Interviewer: What chemical problem does this site pose for an antibody?

Designer: The target is translation machinery-associated protein 16 homolog from Drosophila melanogaster. The site spans helix and loop, with charged, polar and oily side chains close together, so an antibody must pay for the water it displaces from a very mixed surface. All structures and binding effects here are computed, and none has been tested by experiment.

Interviewer: The target sequence is: MTNLRKELEKCKHPNSRKTKALGKKARRQNNKHKVRLGHAIKSNITGEKLSWFLGQIDEGRTEPLRPQELEDLIELYFTRFDEELEQINLKQSIGKHRANQHAARKDVITMTLEKERNEFRTGGLELMNLCDPLKLKMLRDWDGSALSVQHLKLDLVSYNMLQRLKEQSKKKETSEQMET

The starting antibody Fv is: VH: EVQLVETGGGVVQPGRSLRLSCAASGFTFSDYGMHWVRQAPGKGLEWYAVILDDGSNKYYARSVKGRFTISRDNSKNTLYLQMNSLRAEDTAVYYCAKDLPTIGMDVWGQGTTVTVSS VL: DVVMTQSPLSLSVTLGQPASISCRSSQSLVFTDGNTYLNWFQQRPGQSPRRLLYEVSNRDSGVPDRFSGSGSGTDFTLKISRVEADDVGVYYCMQGIRYPYTFGQGTKLEIK

Structure prediction before any mutation:
């Protein structure tokens, strides 16, 4: 594995200083390689996201998520920086001489979460629709590799899509009760 | 010169309470966070708590949370540690330390000894 | 919590000879700002701790230049180029990347 590929595998956050520095380095090195670096960074970011969602589902579960369960999981995903933000806020508030400590990182986190919440409320987050049993099986069969992430067929999962799926489930339950 | 002087140590029985004080001088006390660190006899250093410059927020190591309370009085340039439900394992020298922006605890007091025994 | 591990825990050195103390952390001490949040402290017999180095290699005021620090990520070293009698004591590394702050176990330095 090359030094550049090894460094890319260590990038965990899309807007981190190290991720931005690697992007800068790639642009300075060779324009012909710029596209390959960009794809590798995107695949790592997507792979980390999918690994997070897979890690929240019990290993023994085979049934798809209910729409409310997927919505709850997405809201939990938005809290993933809470511990880091707590540490930054504590350090910033300890005294006058620390007020701007880690300010750039805090801004990156805030902007990332604002973007993701907006995507969820509008056109959708790029995820696997875990309410679909085939998509859940595809995610479980995935080897966790950023290189194989491009073979996964992602969906756009939005708040409105999940509300429609909830209403469809309620209508089906009501119809079944009335038929008996 | 920057000085921190701890007082209030002594010998107490398990289950009792003790209040430590740390008198600060030589700097603007209200501009800095403050820390408590302890050292059991013959053992290493262990960080326990920090309090923010205005006293509005505090953070505790898990081992003392709920039993110890850090506080400060900026008008008296004094830091406090209230230690309740003392245990034999709390026997130590207790140090206060001043926070510094470059990664805290640049100035330490001389320490005060707390002995918890029956 | 971040675990800090020192090696050796005890070190016996002839006056004028070098000494080296290793410190490892259970997580990277490099924050996304590029800074590394590792300190070294010295505690002479009967005295309170004194900060020697901050951010790996920066000496505090009044610390002799025979003390130097190096390392990156999770692996750090404190070096004393020529040990003097006043260097007897216990040396601690500490991480400041996240609360709770944590110390290594300490390394006792003695003169042979």
């Amino acid at each position: 594995m090359t030094n550049l590929r090894k460094e890319l595998e260590k990038c965990k956050h899309p807007n981190s200083r190290k991720t931005k520095a690697l992007g800068k380095k790639a642009r300075r090195q060779n324009n012909k390689h710029k596209v390959r670096l960009g794809h590798a960074i995107k695949s790592n970011i997507t792979g980390e996201k999918l690994s997070w969602f897979l890690g929240q589902i019990d290993e023994g579960r085979t049934e798809p998520l209910r729409p409310q369960e997927l919505e709850d999981l997405i809201e939990l995903y938005f809290t993933r920086f809470d511990e880091e933000l707590e540490q930054i806020n504590l350090k910033q508030s300890i005294g006058k001489h620390r007020a701007n400590q880690h300010a750039a990182r805090k801004d990156v986190i805030t902007m990332t979460l604002e973007k993701e919440r907006n995507e969820f409320r509008t056109g959708g987050l790029e995820l696997m629709n875990l309410c679909d049993p085939l998509k859940l099986k595809m995610l479980r069969d995935w080897d966790g590799s950023a290189l194989s992430v491009q073979h996964l067929k992602l969906d756009l999962v939005s708040y409105n899509m999940l509300q429609r799926l909830k209403e469809q489930s309620k209508k089906k339950e009501t119809s079944e009760q009335m038929e008996t | 010169e920057v000085q921190l002087v701890e007082t209030g140590g002594g010998v107490v029985q398990p289950g009792r309470s003790l209040r430590l004080s740390c008198a600060a001088s030589g700097f603007t006390f209200s501009d800095y966070g403050m820390h408590w660190v302890r050292q059991a006899p013959g053992k290493g250093l262990e960080w326990y708590a920090v309090i923010l410059d205005d006293g509005s927020n505090k953070y505790y190591a898990r081992s003392v949370k709920g039993r110890f309370t850090i506080s400060r009085d900026n008008s008296k340039n004094t830091l406090y540690l209230q230690m309740n439900s003392l245990r034999a394992e709390d026997t130590a020298v207790y140090y206060c330390a001043k926070d510094l922006p470059t990664i805290g605890m640049d100035v330490w007091g001389q320490g005060t000894t707390v002995t918890v025994s029956s | 919590d971040v675990v800090m591990t020192q090696s050796p825990l005890s070190l016996s050195v002839t006056l004028g000879q070098p000494a080296s103390i290793s410190c490892r952390s259970s997580q990277s001490l490099v924050f996304t700002d590029g800074n590394t949040y590792l300190n070294w402290f010295q505690q002479r017999p009967g005295q309170s701790p004194r900060r020697l180095l901050y951010e790996v290699s920066n000496r505090d005021s009044g610390v002799p230049d025979r003390f130097s620090g190096s390392g990156s990520g999770t692996d750090f070293t404190l070096k004393i180029s020529r040990v003097e009698a006043d260097d007897v004591g216990v040396y601690y590394c500490m991480q400041g990347i996240r609360y709770p702050y944590t110390f290594g176990q300490g390394t006792k330095l003695e003169i042979k």

Numbering runs sequentially along each chain. Say whether light Y99Q raises binding.

Designer: It doesn't; predicted binding is flat. This trades an aromatic ring in CDR-L3 for an amide. Neither version is placed reliably on the target, so there are no contacts to interpret. The starting design remains the parent sequence, meaning the best so far, from which each mutant is made.

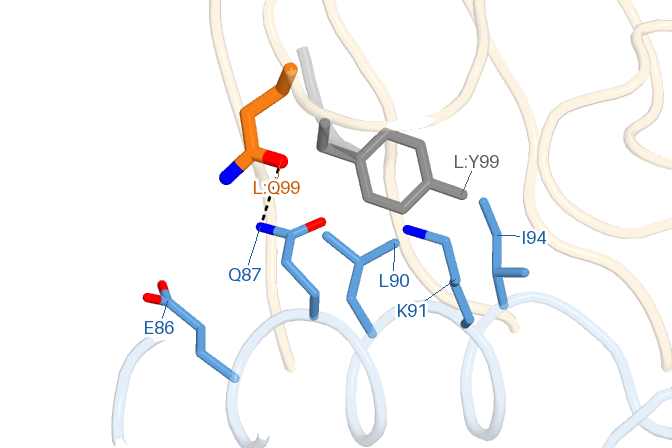
Light Y99Q, with the old side chain in gray, the new one in orange, and target E86, Q87, L90, K91 and I94 in blue. Only one of the repeated predictions is pictured each time, with dashes for its possible hydrogen bonds; the text goes by what most predictions agree on, which may be fewer bonds.

Interviewer: Does the heavy I103M mutant hold on to the target more tightly?

Designer: Seemingly not; its predicted grip loosens. Methionine keeps this CDR-H3 position hydrophobic while making it longer and more flexible. The binding geometry is uncertain before and after, leaving the decline unexplained. The parent sequence stays.

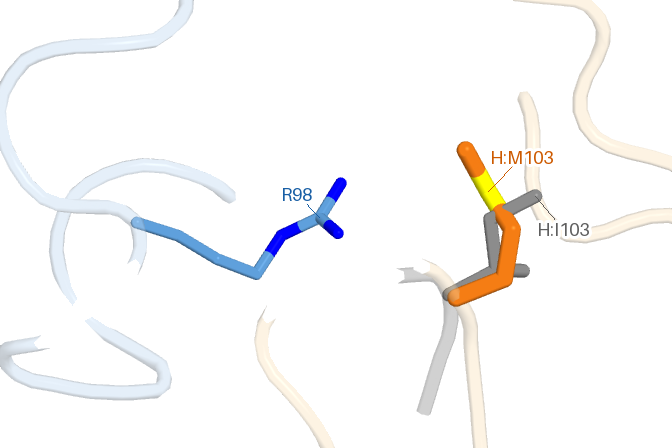
Heavy I103M and target R98, with the old binder laid onto the new pose.

Interviewer: If we swap in heavy I103Q, does the binder hold on any differently?

Designer: Yes, it is predicted to lose hold. Glutamine offers a neutral polar tip, but again no trustworthy arrangement emerges to explain the result. The mutation is dropped.

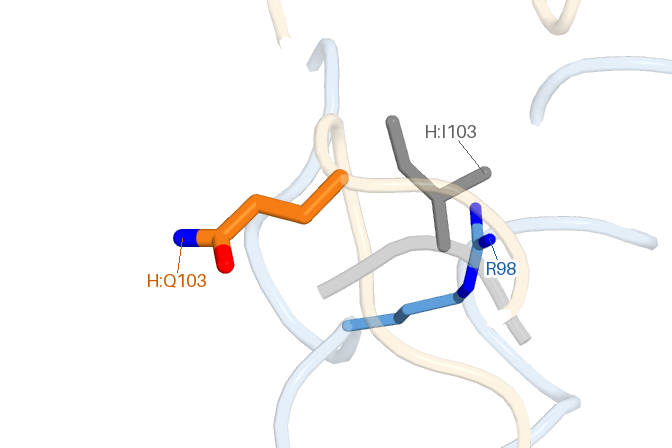
Heavy I103Q, shown with target R98.

Interviewer: Describe the binding consequence of heavy I103E.

Designer: Improvement, and the predicted gain is large. The antibody now settles into a defined position. Heavy E103 lies against target K91, forms salt bridges with target K91 and R98, and hydrogen-bonds to target Q101. Glutamine has nearly the same shape and does not help, nor does methionine, so I infer that the negative charge between two basic residues is what matters. This mutant becomes the parent sequence.

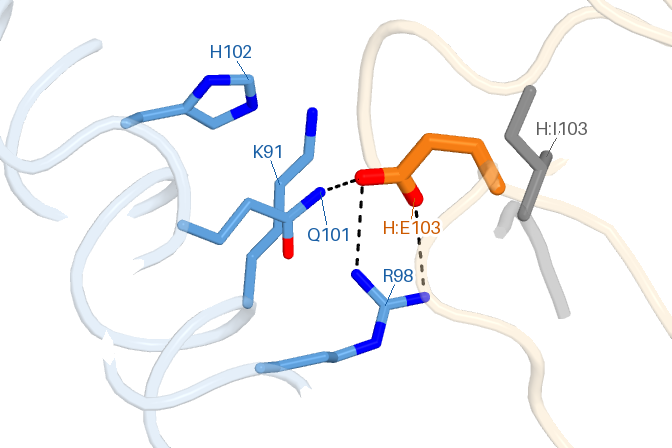
Heavy I103E, shown with target K91, R98, Q101 and H102.

Interviewer: Explain how light F31K changes binding.

Designer: It erodes predicted binding severely. In CDR-L1, light F31 rests against target I88, H102 and R105; with lysine, the antibody no longer docks convincingly. The likely costs are losing a broad hydrophobic face and bringing positive charge near target R105. Phenylalanine stays.

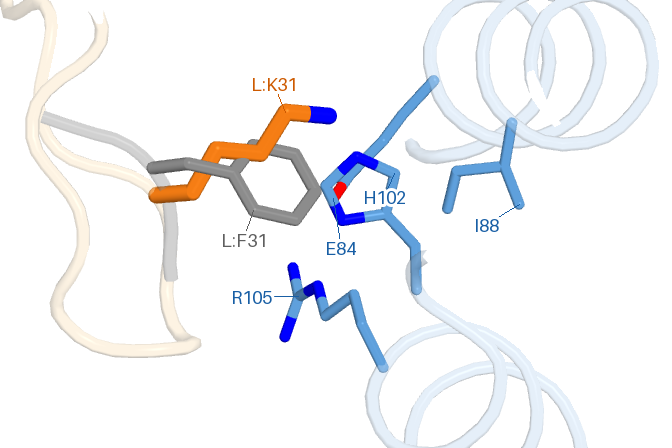
Light F31K, shown with target E84, I88, H102 and R105.

Interviewer: Say whether light I97T raises binding.

Designer: It does, slightly, in the prediction. This CDR-L3 residue hydrogen-bonds to target K91 through its own backbone either way, so the effect may be indirect. Light F31 gains contact with target Q87, and light T32 meets and hydrogen-bonds to target E84. Meanwhile heavy E103 loses its hydrogen bond to target Q101, light F31 leaves target R105, and light Y37 eases off target H102. The mutation joins the parent sequence.

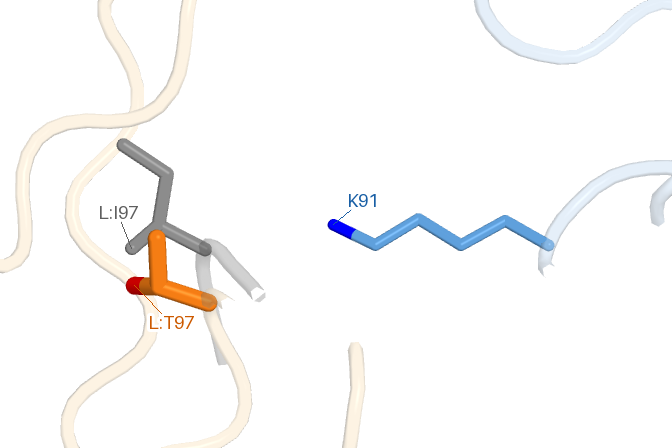
Light I97T, shown with target K91.

Interviewer: Does the light F31R mutant hold on more tightly?

Designer: Seemingly not; its modelled grip loosens drastically. The parent's ring touches target Q87, I88, K91 and H102, while the mutant has no dependable placement. Arginine and lysine fare alike, suggesting that this partly oily patch, bordered by basic residues, prefers an uncharged ring to a long cation. The parent sequence is unchanged.

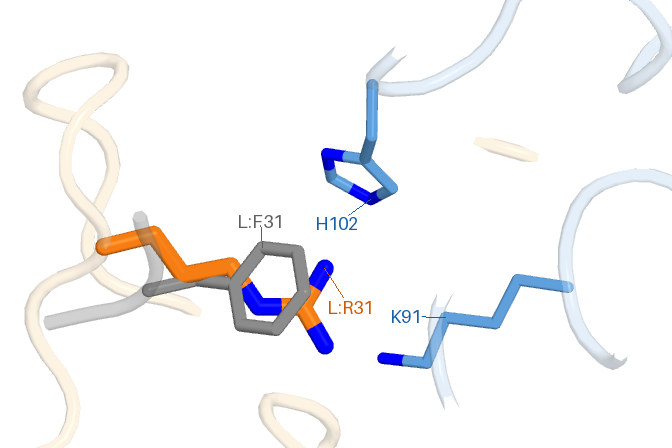
Light F31R and target K91 and H102, with the old binder laid onto the new pose.

Interviewer: If we swap in heavy D53T, does the binder hold on any differently?

Designer: Yes, it loses hold in the model. In CDR-H2, heavy D53 contacts target I94 and G95 and hydrogen-bonds to the backbone of target K96. Threonine keeps only the G95 contact and the main-chain hydrogen bond that both versions share with target I94. Heavy D31 also loses its packing and salt bridge with target K96, and heavy P101 parts from target H97. The short, branched side chain may unsettle the fit along this target loop, and it is not kept.

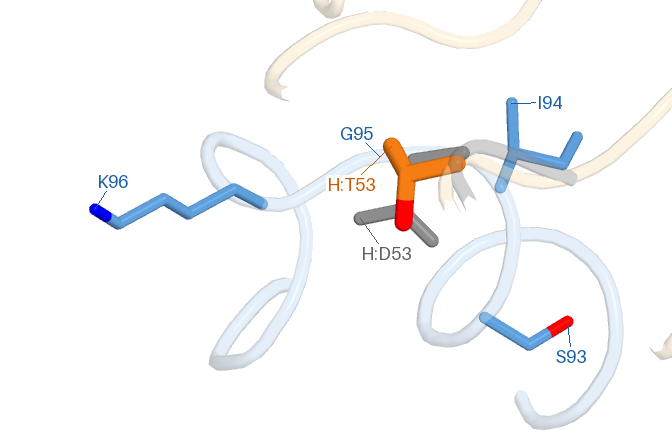
Heavy D53T, shown with target S93, I94, G95 and K96.

Interviewer: Give me a verdict on the binding consequence of heavy L52N.

Designer: None, as predicted. Leucine at this CDR-H2 position leans on target S93 and I94. Asparagine still touches I94 and hydrogen-bonds to the backbone of S93. Elsewhere, hydrogen bonds form to target S93 and H97, but heavy D31 loses contacts with target K96, and heavy Y32 its bond to target H97. The exchanges may cancel, and the parent sequence stands.

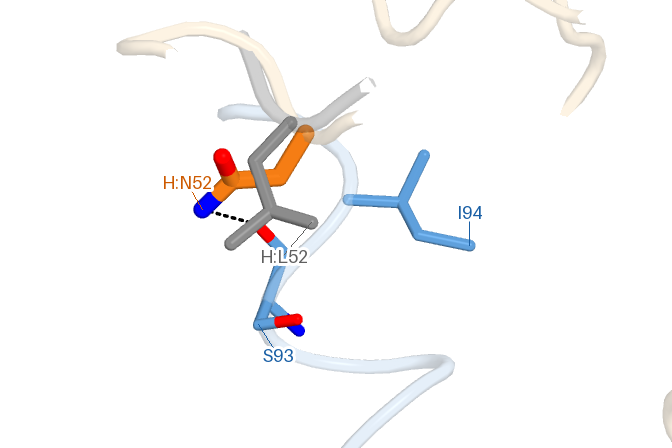
Heavy L52N, shown with target S93 and I94.

Interviewer: Explain briefly how heavy L52S changes binding.

Designer: It boosts predicted binding slightly. Serine keeps contact with target I94 and gives up target S93, which heavy N57 now touches and hydrogen-bonds to. Packing is lost between heavy D31 and target K96, and between light Y99 and target I94. A smaller residue may let heavy N57 approach, though its hydrogen bond also appears with heavy L52N and cannot alone explain the gain. Serine is carried forward.

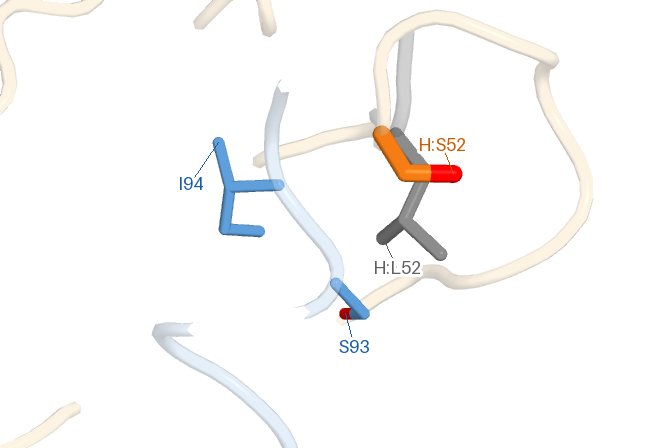
Heavy L52S, shown with target S93 and I94.

Interviewer: Say whether heavy D53Y raises binding.

Designer: It does, according to the model. Tyrosine preserves the main-chain bond with target I94 and the contact with target G95, and replaces aspartate's hydrogen bond to the target K96 backbone with packing against that residue. Heavy D31 regains its packing on target K96 and bonds to target H97, which heavy Y32 releases. Light G96 adds a backbone hydrogen bond to target K91, while heavy N57 loses packing on target S93. Threonine also sacrifices aspartate's hydrogen bond, so the ring's extra surface plausibly makes the difference. This becomes the parent sequence.

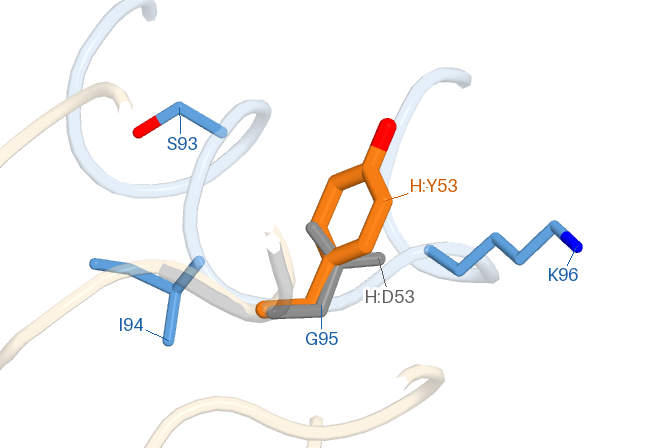
Heavy D53Y, shown with target S93, I94, G95 and K96.

Interviewer: Does the light Y37Q mutant hold on more tightly?

Designer: Seemingly not; its predicted grip stays similar. This CDR-L1 tyrosine only grazes target H102, and glutamine makes no lasting contact, so there is probably little to lose. Other contacts shift in both directions, and the parent sequence keeps tyrosine.

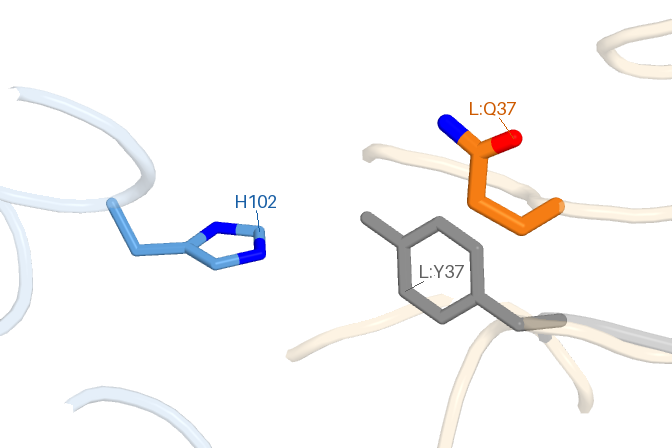
Light Y37Q, shown with target H102.

Interviewer: If we swap in heavy P101D, does the binder hold on any differently?

Designer: Not really; computed binding is about the same. Both residues hydrogen-bond to target Q101 through the CDR-H3 backbone. Proline's contact with target R98 disappears, as does heavy L100's backbone bond to it, perhaps offset by new packing of heavy Y53 on target I94 and heavy N57 on target S93. The aspartate forms no salt bridge, so merely placing an acid near an arginine seems insufficient. Proline stays.

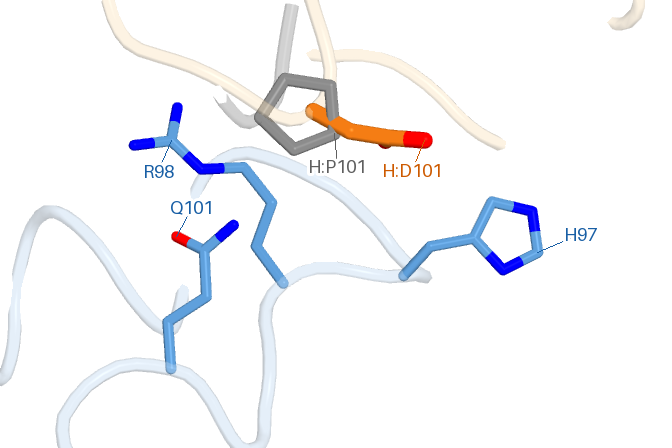
Heavy P101D, shown with target H97, R98 and Q101.

Interviewer: Describe the binding consequence of heavy D31S.

Designer: None, by prediction. In CDR-H1, serine retains the main-chain hydrogen bond and packing with target K96, but loses aspartate's salt bridge to it and the hydrogen bond to target H97. Those polar interactions may barely repay the cost of shedding water. The mutation is not carried forward.

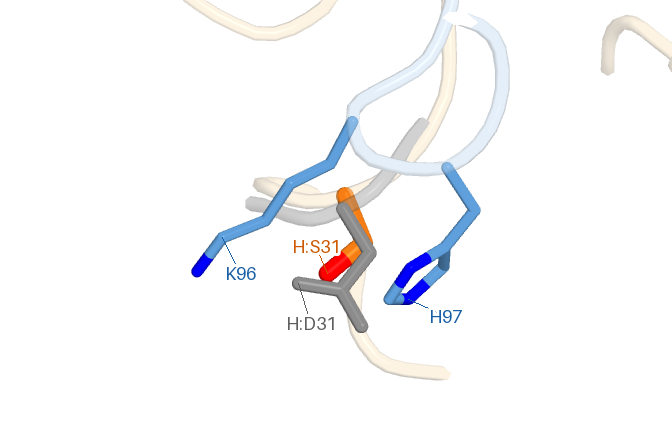
Heavy D31S, shown with target K96 and H97.

Interviewer: Which design is best overall?

Designer: The one with heavy L52S/D53Y/I103E and light I97T. Its predicted binding is far better than the starting design's, with moderate confidence in the modelled interface.

Its sequence is: VH: EVQLVETGGGVVQPGRSLRLSCAASGFTFSDYGMHWVRQAPGKGLEWYAVISYDGSNKYYARSVKGRFTISRDNSKNTLYLQMNSLRAEDTAVYYCAKDLPTEGMDVWGQGTTVTVSS VL: DVVMTQSPLSLSVTLGQPASISCRSSQSLVFTDGNTYLNWFQQRPGQSPRRLLYEVSNRDSGVPDRFSGSGSGTDFTLKISRVEADDVGVYYCMQGTRYPYTFGQGTKLEIK

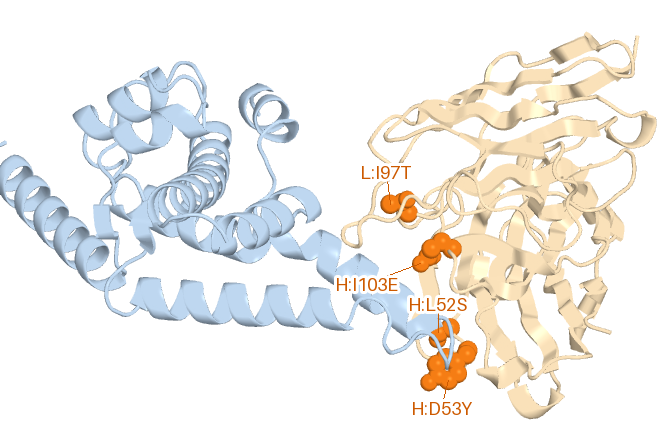
The whole final complex, with the target in pale blue, the binder in pale orange, and side chains that differ from the start as orange spheres.

Interviewer: What does this target want from a binder?

Designer: Above all, the predictions favor glutamate at heavy 103, bridging target K91 and R98, and an uncharged aromatic ring at light 31, against target I88 and H102. They also favor tyrosine at heavy 53, along target G95 and K96, with main-chain hydrogen bonds holding target I94 and K96. Small hydroxyl-bearing residues at heavy 52 and light 97 help slightly, while heavy 31, heavy 101 and light 37 tolerate the substitutions tried. The predictions argue against isoleucine, methionine or glutamine at heavy 103, threonine at heavy 53, and positive charge at light 31.